Student: The target is the PRC-barrel domain-containing protein from a Candidatus Heimdallarchaeota archaeon: MKQPQKVAYDMKGKKIGKVVEEKESSKKIVVAQRSLLGTTIFVTFTQEDVLKQEGKNLWLNIGKTEFNLFVKRKRAEIKQKVKTAKFAEASGYTKAVSYAFTWGKI

The starting nanobody, numbered sequentially along its chain, is: QVQLVESGGGLVQAGDSLRVSCAGSGFTFSLMAVGWFRQAPGKEREFVASIRFSGREDYADSVRGRFTISRDNAESMMYLQMNSLKPEDTAVYYCAAAESLSSYRLRADDADYWGQGTQVTVSS

Folding the sequences together gives this model.
């Protein structure tokens, strides 16, 4: 079933990303935050975090500082895992980037 | 691969204190919402306490004021200090973790990882 792609905002109305998954059974909401030059980071919330929805806009009970700190720390973890994956040799930079992208998708 | 290992369970008398521990490995522990659940014989697993990425703590009403959850991100450890223990606290205690930024307490259905459990027995 198709659903319109929603845009997610923090509690103060700042855009934090796009909703890429809403799981009916678990009530999980997955928000994708894309940086201009970095790996897309996926952040999981629950339906109970929704403050309001107006059309395709979704406001979540999260502050900008906490959201940004989480994204920064998760991006650092992915970067460290890419460095570890290169230890296996023969893995090109392209494979390492693909690995990091896969790990960023939870 | 994420792994969670509980320790510190045992047999104590009512009124005693006990501290159980959960060691995490294979991940950045500080990214996780982490918590404790328990299951008594013949009962469903129930929430005890959790601590989220932000550091917010949540407690079941039955343990509020007696139990304290804490975490040590540098050592990848989570703890549950259980004071004024009652026979009703007898259960297998499980640690759980999820990569979630939810403002709600950790739910069993949302947990991505579980430990094997440690037995806590409180005799009257």
């Amino acid at each position: 079933m198709k659903q319109p792609q929603k845009v997610a905002y923090d509690m103060k109305g700042k855009k934090i990303g796009k909703v890429v998954e809403e799981k009916e059974s678990s009530k999980k909401i997955v928000v994708a935050q894309r940086s201009l030059l970095g790996t897309t980071i996926f952040v999981t919330f629950t339906q109970e975090d929704v403050l309001k929805q107006e059309g395709k806009n979704l406001w979540l009970n999260i502050g900008k500082t906490e959201f940004n700190l989480f994204v920064k720390r998760k991006r650092a973890e992915i970067k460290q895992k890419v460095k570890t994956a290169k230890f296996a040799e023969a893995s090109g930079y392209t494979k390492a980037v693909s690995y990091a992208f896969t790990w960023g998708k939870i | 691969q994420v792994q969670l290992v509980e320790s510190g369970g045992g047999l104590v008398q009512a009124g005693d204190s006990l501290r159980v521990s959960c060691a995490g490995s294979g991940f950045t522990f500080s990214l996780m919402a982490v918590g404790w659940f328990r299951q008594a014989p013949g009962k469903e697993r129930e929430f005890v306490a959790s601590i989220r990425f932000s550091g917010r703590e949540d407690y079941a009403d039955s343990v509020r004021g007696r139990f304290t959850i804490s975490r040590d991100n540098a050592e990848s450890m989570m703890y549950l200090q259980m004071n004024s223990l009652k026979p009703e606290d007898t259960a297998v205690y499980y640690c759980a973790a999820a990569e979630s930024l939810s403002s709600y307490r950790l739910r069993a259905d949302d947990a991505d990882y579980w430990g094997q459990g440690t037995q806590v027995t409180v005799s009257s």

Tutor: Structures and binding effects alike are computed, not measured, so they may be mistaken.

Student: Take L101V+R107T, in CDR3. Leu101 nestles among target Val43, Phe45, Ile62, Glu66, Phe67 and Phe70, pairing its backbone with Thr44. Arg107 forms a salt bridge with target Glu48. What happens?

Tutor: The mutant is far inferior by the score, with no reliable binding position, so the start remains the current lead. Valine may underfill that largely hydrophobic pocket, and threonine cannot make the salt bridge; either could matter.

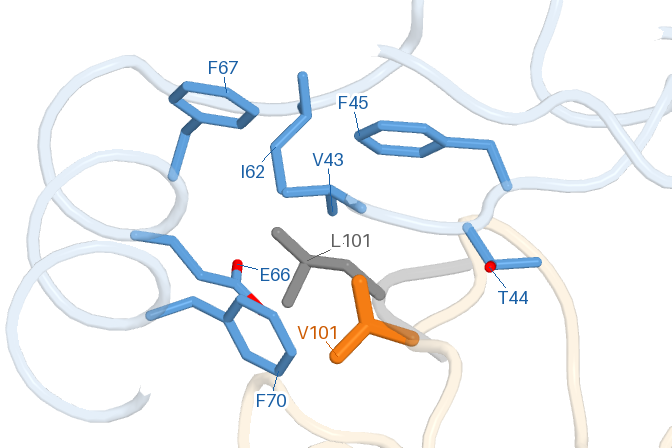
L101V overlaid on the earlier pose near target Val43, Phe45, Ile62, Phe67 and Phe70, with the old side chain gray, the new orange and the target blue. Only one of the repeated predictions is pictured each time, with dashes for its possible hydrogen bonds; the text counts only contacts that most of the models share.

Student: What about S103N+D110Y, also in CDR3? Ser103 hydrogen-bonds to target Asp49 and Asn61, while Asp110 rests against target Lys28 with a backbone hydrogen bond.

Tutor: It outperforms in silico and becomes the current lead. Asn103 bonds through its backbone to Asp49 and also to Asn61's backbone. Tyr110 lies across target Lys28 and Thr46, plausibly covering more of those strands, though the changes share the credit.

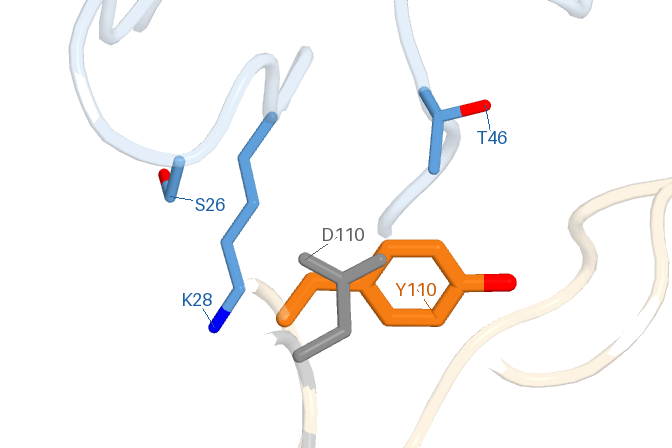
D110Y beside target Ser26, Lys28 and Thr46.

Student: And N103L, at the asparagine that bonds to target Asp49 and Asn61?

Tutor: That is predicted to be strongly deleterious. Leucine touches target Asn61 and Ile62, but both hydrogen bonds disappear. This spot probably favors a polar residue that holds the loop in place.

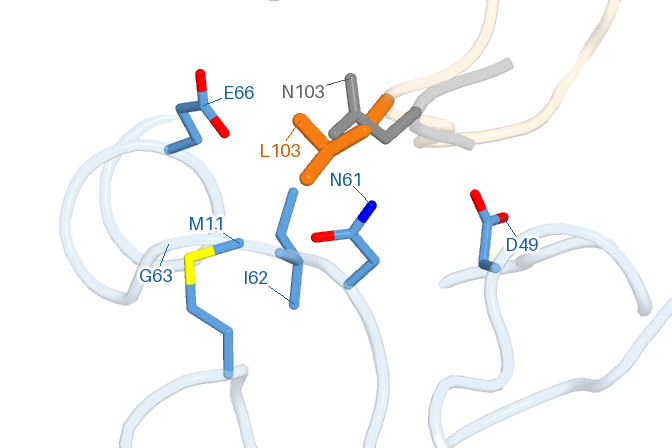
N103L near target Asp49, Asn61, Ile62 and Glu66.

Student: In S54R+S102N, CDR2's Ser54 only grazes target Glu66, and CDR3's Ser102 hydrogen-bonds to target Thr46 and Asp49. How does it fare?

Tutor: It underperforms badly in silico, and its placement is uncertain. Asparagine may not fit where serine's small hydroxyl bonds, but the bulky arginine could also be responsible.

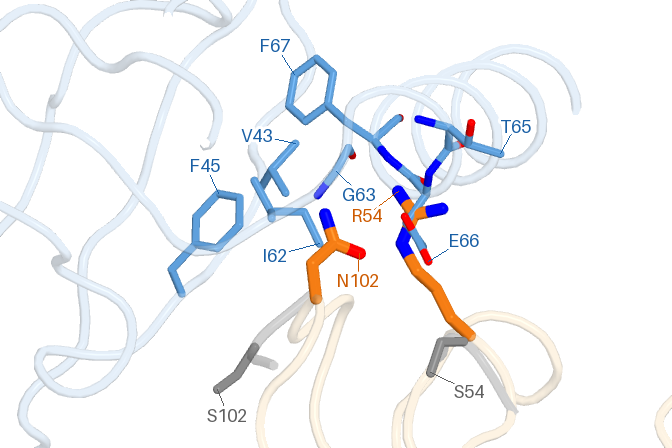
S102N and S54R overlaid on the earlier pose, with target Phe45, Ile62, Glu66 and Phe67.

Student: Then S54L+R107K? Ser54 again just brushes target Glu66, and Arg107 pairs with target Glu48 near the like-charged Lys27.

Tutor: The pair is predicted to be neutral and is not kept. Lysine preserves the salt bridge, and leucine meets target Glu66 and Leu69. CDR1 loses hydrogen bonds to target Arg73 and Glu77, perhaps offsetting any gain.

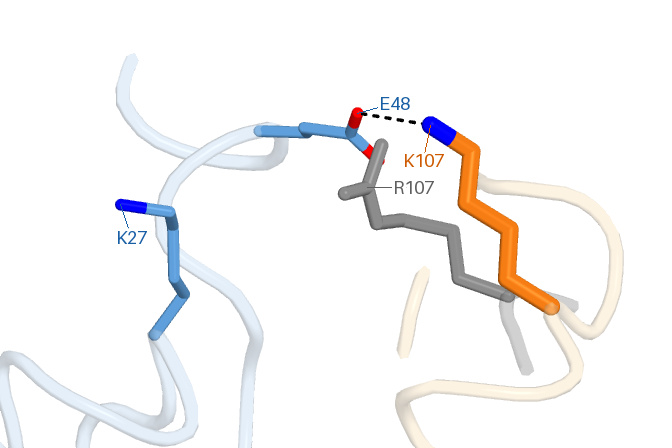
R107K with target Lys27 and Glu48.

Student: What does D112T do? Asp112, in CDR3, has a salt bridge to target Lys28.

Tutor: By the score it is about level, so the current lead stays. Threonine makes no lasting contact, while binder Glu99 and Tyr110 engage target Thr44. The bridge seems dispensable, perhaps because the loop adjusts.

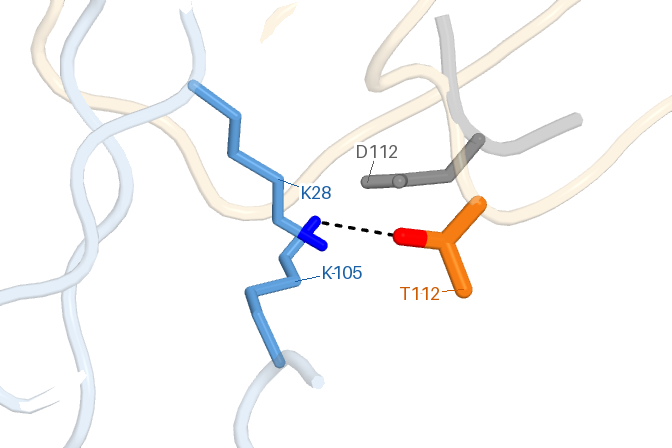
D112T near target Lys28 and Lys105.

Student: How about R52N? Arg52, in CDR2, has no consistent contact with the target.

Tutor: This mutant is superior by the score and takes over as the current lead. Asn52 makes no stable contact either, but nearby Ser54 gains a hydrogen bond to target Glu66, while Asp112 loses its bridge. The effect is presumably indirect, perhaps through CDR2's shape.

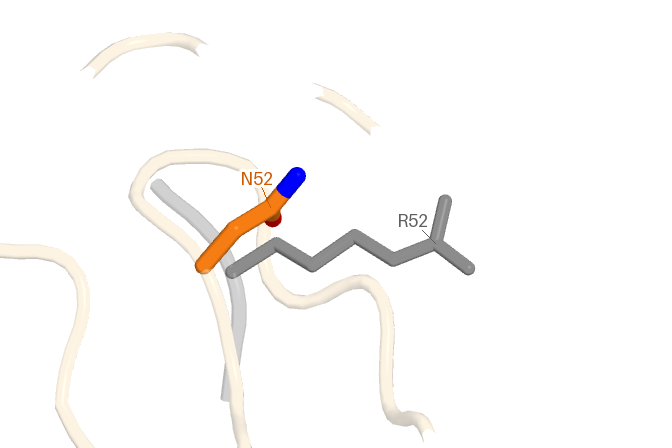
R52N, with no target residue close enough to draw.

Student: And E57T? Glu57 is another CDR2 residue without a regular target partner.

Tutor: It is predicted to be neutral, and Glu57 stays. Threonine also remains clear of the target, so this side chain probably contributes little.

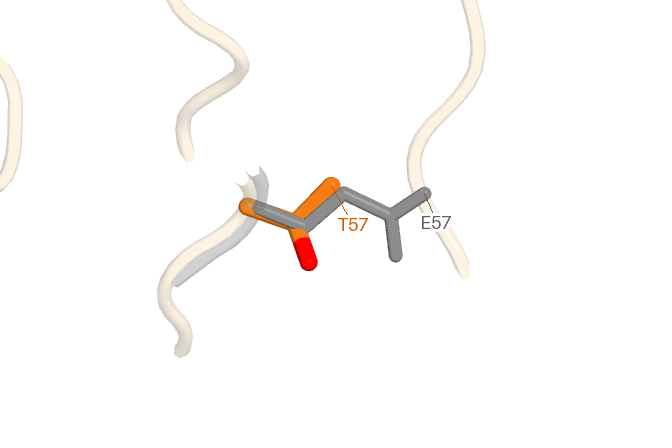
E57T, with no target residue in drawing range.

Student: Consider D109R, where CDR3's Asp109 leans on target Ser26.

Tutor: In silico, it underperforms by a wide margin. Arginine only skims target Ser26 and Lys27, and binder Ser100 loses its hydrogen bond to target Thr44. A positive charge near target Lys27 and Lys28 may push the loop out of position.

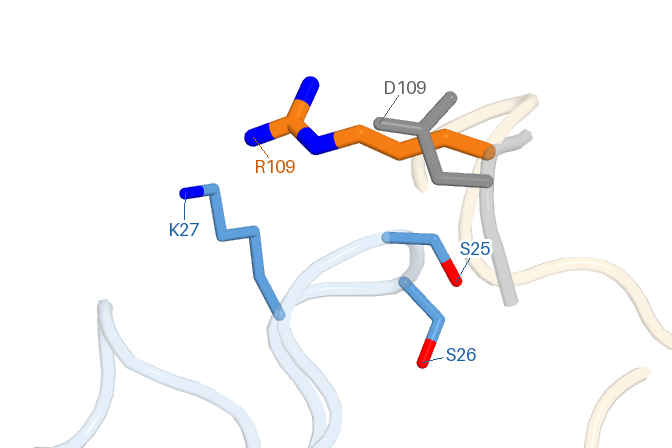
D109R beside target Ser25, Ser26 and Lys27.

Student: What follows from Y104L+Y113R, in CDR3? Tyr104 lies against target Thr46 and Glu48, and Tyr113 has no persistent contact.

Tutor: The result is much inferior by the score. Leu104 reaches only Glu48, Arg113 finds no partner, and binder Ser100 lets go of target Thr44. The lost ring may matter, or Arg113 may disturb the loop's base.

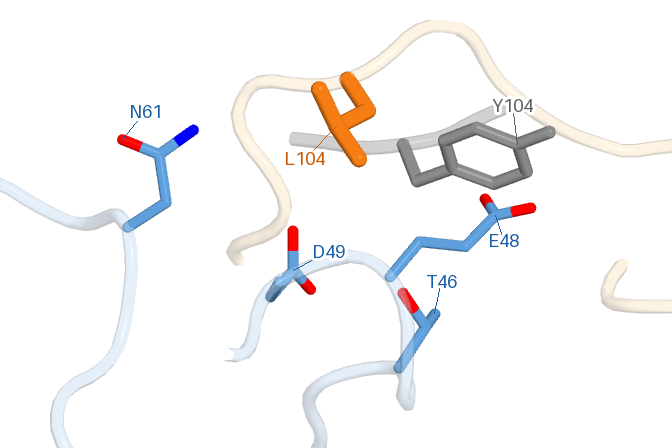
Y104L with target Thr46, Glu48, Asp49 and Asn61.

Student: And E99V+N103L? CDR3's Glu99 touches target Phe70 and forms a salt bridge with Lys74, near the like-charged Glu77. Asn103 bonds to target Asp49 and Asn61.

Tutor: Together they are predicted to be severely deleterious, leaving no dependable pose. Valine cannot form the salt bridge, but N103L was already costly alone, so this says little about position 99.

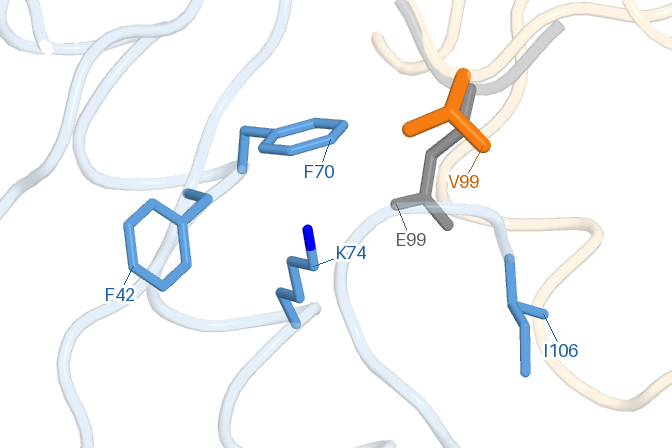
E99V near target Phe42, Phe70, Lys74 and Ile106.

Student: What of S30D+N103H? Ser30, in CDR1, contacts target Arg73 and bonds to it through the backbone, while Asn103 holds target Asp49 and Asn61.

Tutor: It underperforms in silico. Asp30 forms a salt bridge with Arg73, and His103 keeps asparagine's bonds while adding one to target Glu66. Binder Glu99 loses its packing with target Phe70 and Lys74, but the contacts do not clearly explain the decline.

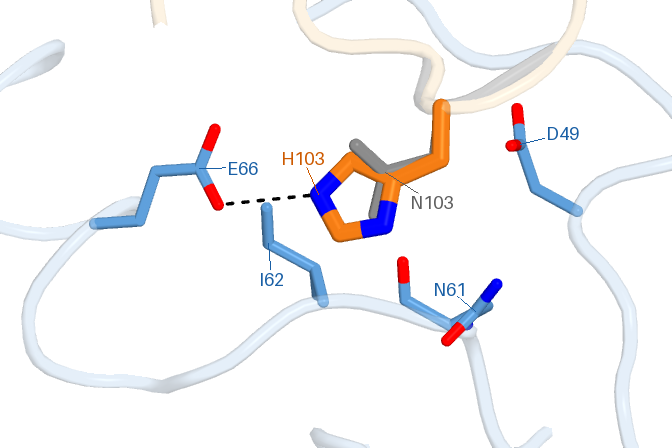
N103H among target Asp49, Asn61, Ile62 and Glu66.

Student: How does T28S+S100I do? CDR1's Thr28 touches and hydrogen-bonds to target Glu77. CDR3's Ser100 sits on target Thr44 and bonds to its backbone.

Tutor: The combination is predicted to be beneficial, making it the current lead. Ser28 retains both interactions, and Ile100 covers Thr44 without the hydrogen bond. Binder Tyr104 gains a bond to target Asn61, while Arg107 loses its salt bridge. Branched isoleucine may suit this strand, though neither change is isolated.

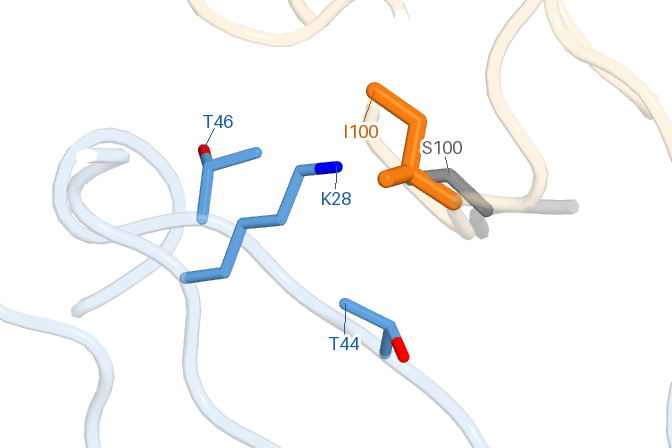
S100I beside target Lys28, Thr44 and Thr46.

Student: Take L31E+L101S. CDR1's Leu31 lies along the target helix at Phe70, Arg73 and Lys74, and Leu101 fills the pocket around target Phe45, Phe67 and Phe70.

Tutor: By the score it is greatly inferior, and no trustworthy complex emerges. Polar replacements for both leucines probably strip the hydrophobic cover from Phe70 and its surroundings.

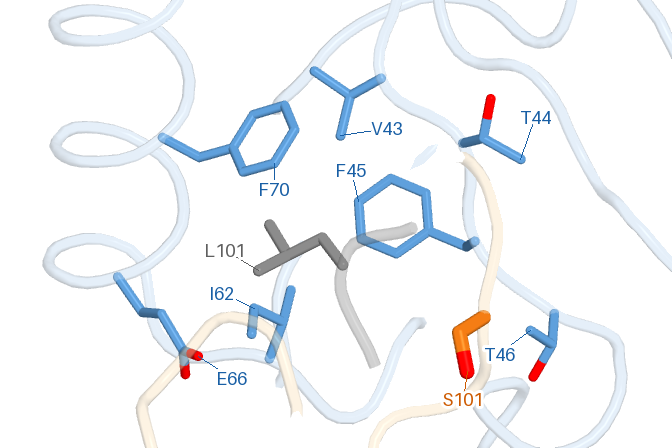
L101S overlaid on the earlier pose, with target Val43, Phe45, Ile62 and Phe70.

Student: And L31V+R105W? Leu31 covers target Phe70, Arg73 and Lys74, whereas CDR3's Arg105 hardly reaches target Glu48.

Tutor: This one underperforms heavily in silico, without a convincing binding mode. Valine may be too short for the helix, or tryptophan may distort CDR3.

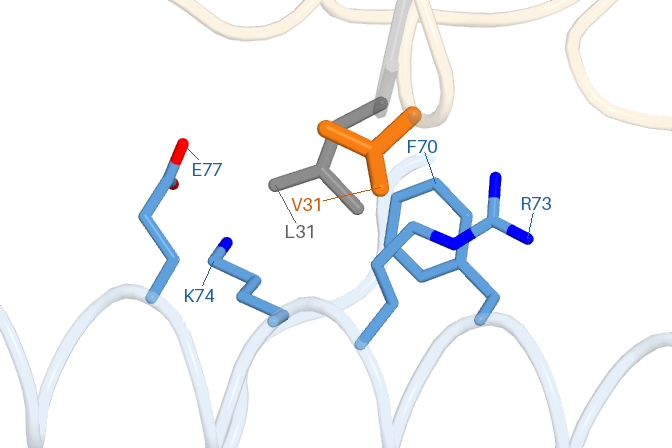
L31V overlaid on the earlier pose near target Phe70, Arg73, Lys74 and Glu77.

Student: What about E99Q+S102Y? Glu99 touches target Phe70 and pairs with Lys74, and Ser102 hydrogen-bonds to target Asp49.

Tutor: The predicted effect is highly deleterious, and the nanobody's position becomes unclear. Glutamine removes the charge facing Lys74, and tyrosine may crowd serine's site; their effects cannot be separated.

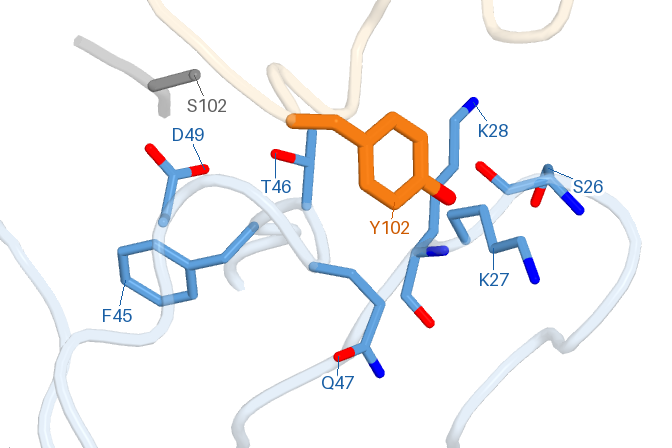
S102Y overlaid on the earlier pose, with target Lys28, Phe45, Thr46 and Asp49.

Student: Then L31I+S102G, at the leucine against target Phe70, Arg73 and Lys74 and the serine bonded to target Asp49?

Tutor: It proves far inferior by the score. Isoleucine keeps Phe70 and Arg73 but misses Lys74, and binder Ser28 loses target Glu77. Glycine, lacking a hydroxyl, scarcely meets Asp49. Leucine's shape, serine's bond or both seem important.

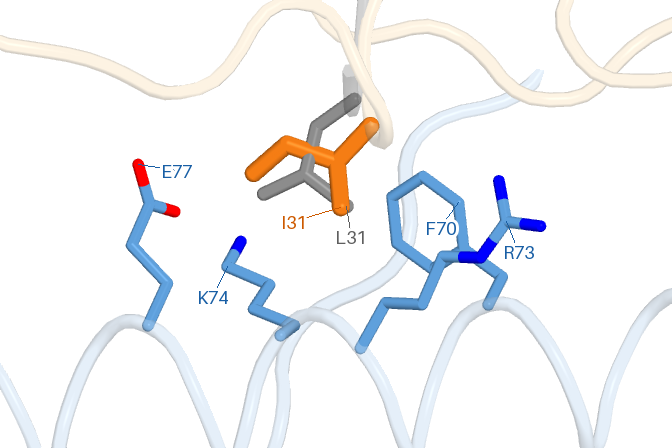
L31I with target Phe70, Arg73, Lys74 and Glu77.

Student: How does F53R+L101Y fare? CDR2's Phe53 rests on target Glu66, Leu69, Phe70 and Arg73, and Leu101 occupies the adjoining pocket.

Tutor: In silico, the mutant underperforms drastically and yields no credible arrangement. Arginine would put positive charge beside target Arg73, and tyrosine may overfill the pocket.

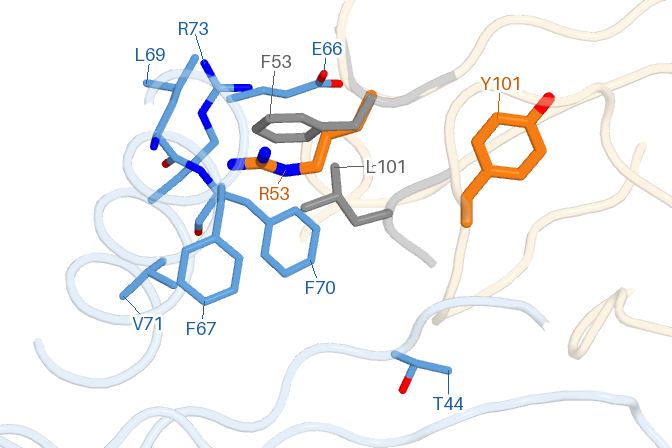
L101Y and F53R overlaid on the earlier pose near target Glu66, Phe67, Leu69, Phe70 and Arg73.

Student: And S28N+L31A? Ser28 hydrogen-bonds to target Glu77, while Leu31 spans target Phe70, Arg73 and Lys74.

Tutor: These changes are predicted to be deleterious. Asn28 touches Glu77 without the bond, and alanine only just reaches Phe70. A looser grip on the helix is the likely cause.

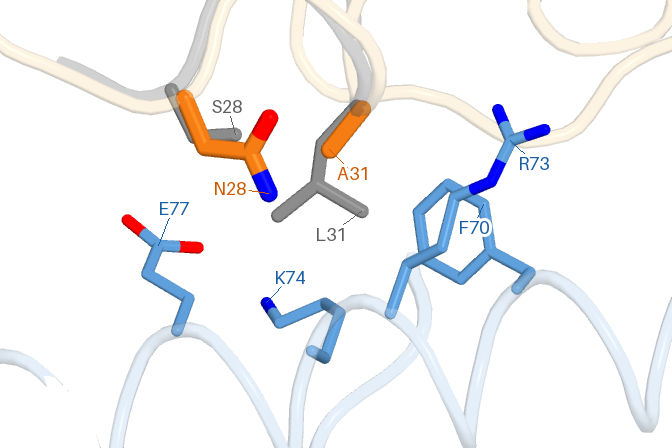
L31A and S28N beside target Phe70, Arg73, Lys74 and Glu77.

Student: Which design comes out best overall?

Tutor: The one carrying T28S+R52N+S100I+S103N+D110Y, which is far superior to the start by the score and has a confidently modelled interface: QVQLVESGGGLVQAGDSLRVSCAGSGFSFSLMAVGWFRQAPGKEREFVASINFSGREDYADSVRGRFTISRDNAESMMYLQMNSLKPEDTAVYYCAAAEILSNYRLRADYADYWGQGTQVTVSS

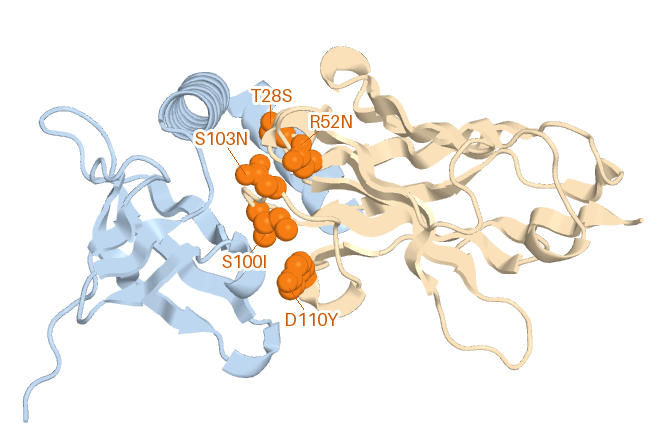
The final complex, with the target pale blue, the binder pale orange and the changed side chains as orange spheres.

Student: So what does this target want from a binder?

Tutor: The predictions favor a hydrophobic core around target Phe70: binder Leu101 in the pocket with its backbone paired to target Thr44, and Leu31 and Phe53 along the helix. Ser102 and Asn103 supply compact polar contacts to target Asp49 and Asn61, and Glu99 offers negative charge to target Lys74. Around these, the favored design has a small hydroxyl at 28 for target Glu77, isoleucine at 100, tyrosines at 104 and 110, and asparagine rather than arginine at 52. The salt bridges from binder positions 107 and 112 appear optional.

The predictions argue against leucine at 103 and arginine at 109, each examined alone. Replacing Leu31, Leu101 or Ser102 also looks risky, even conservatively, although that evidence comes entirely from paired changes.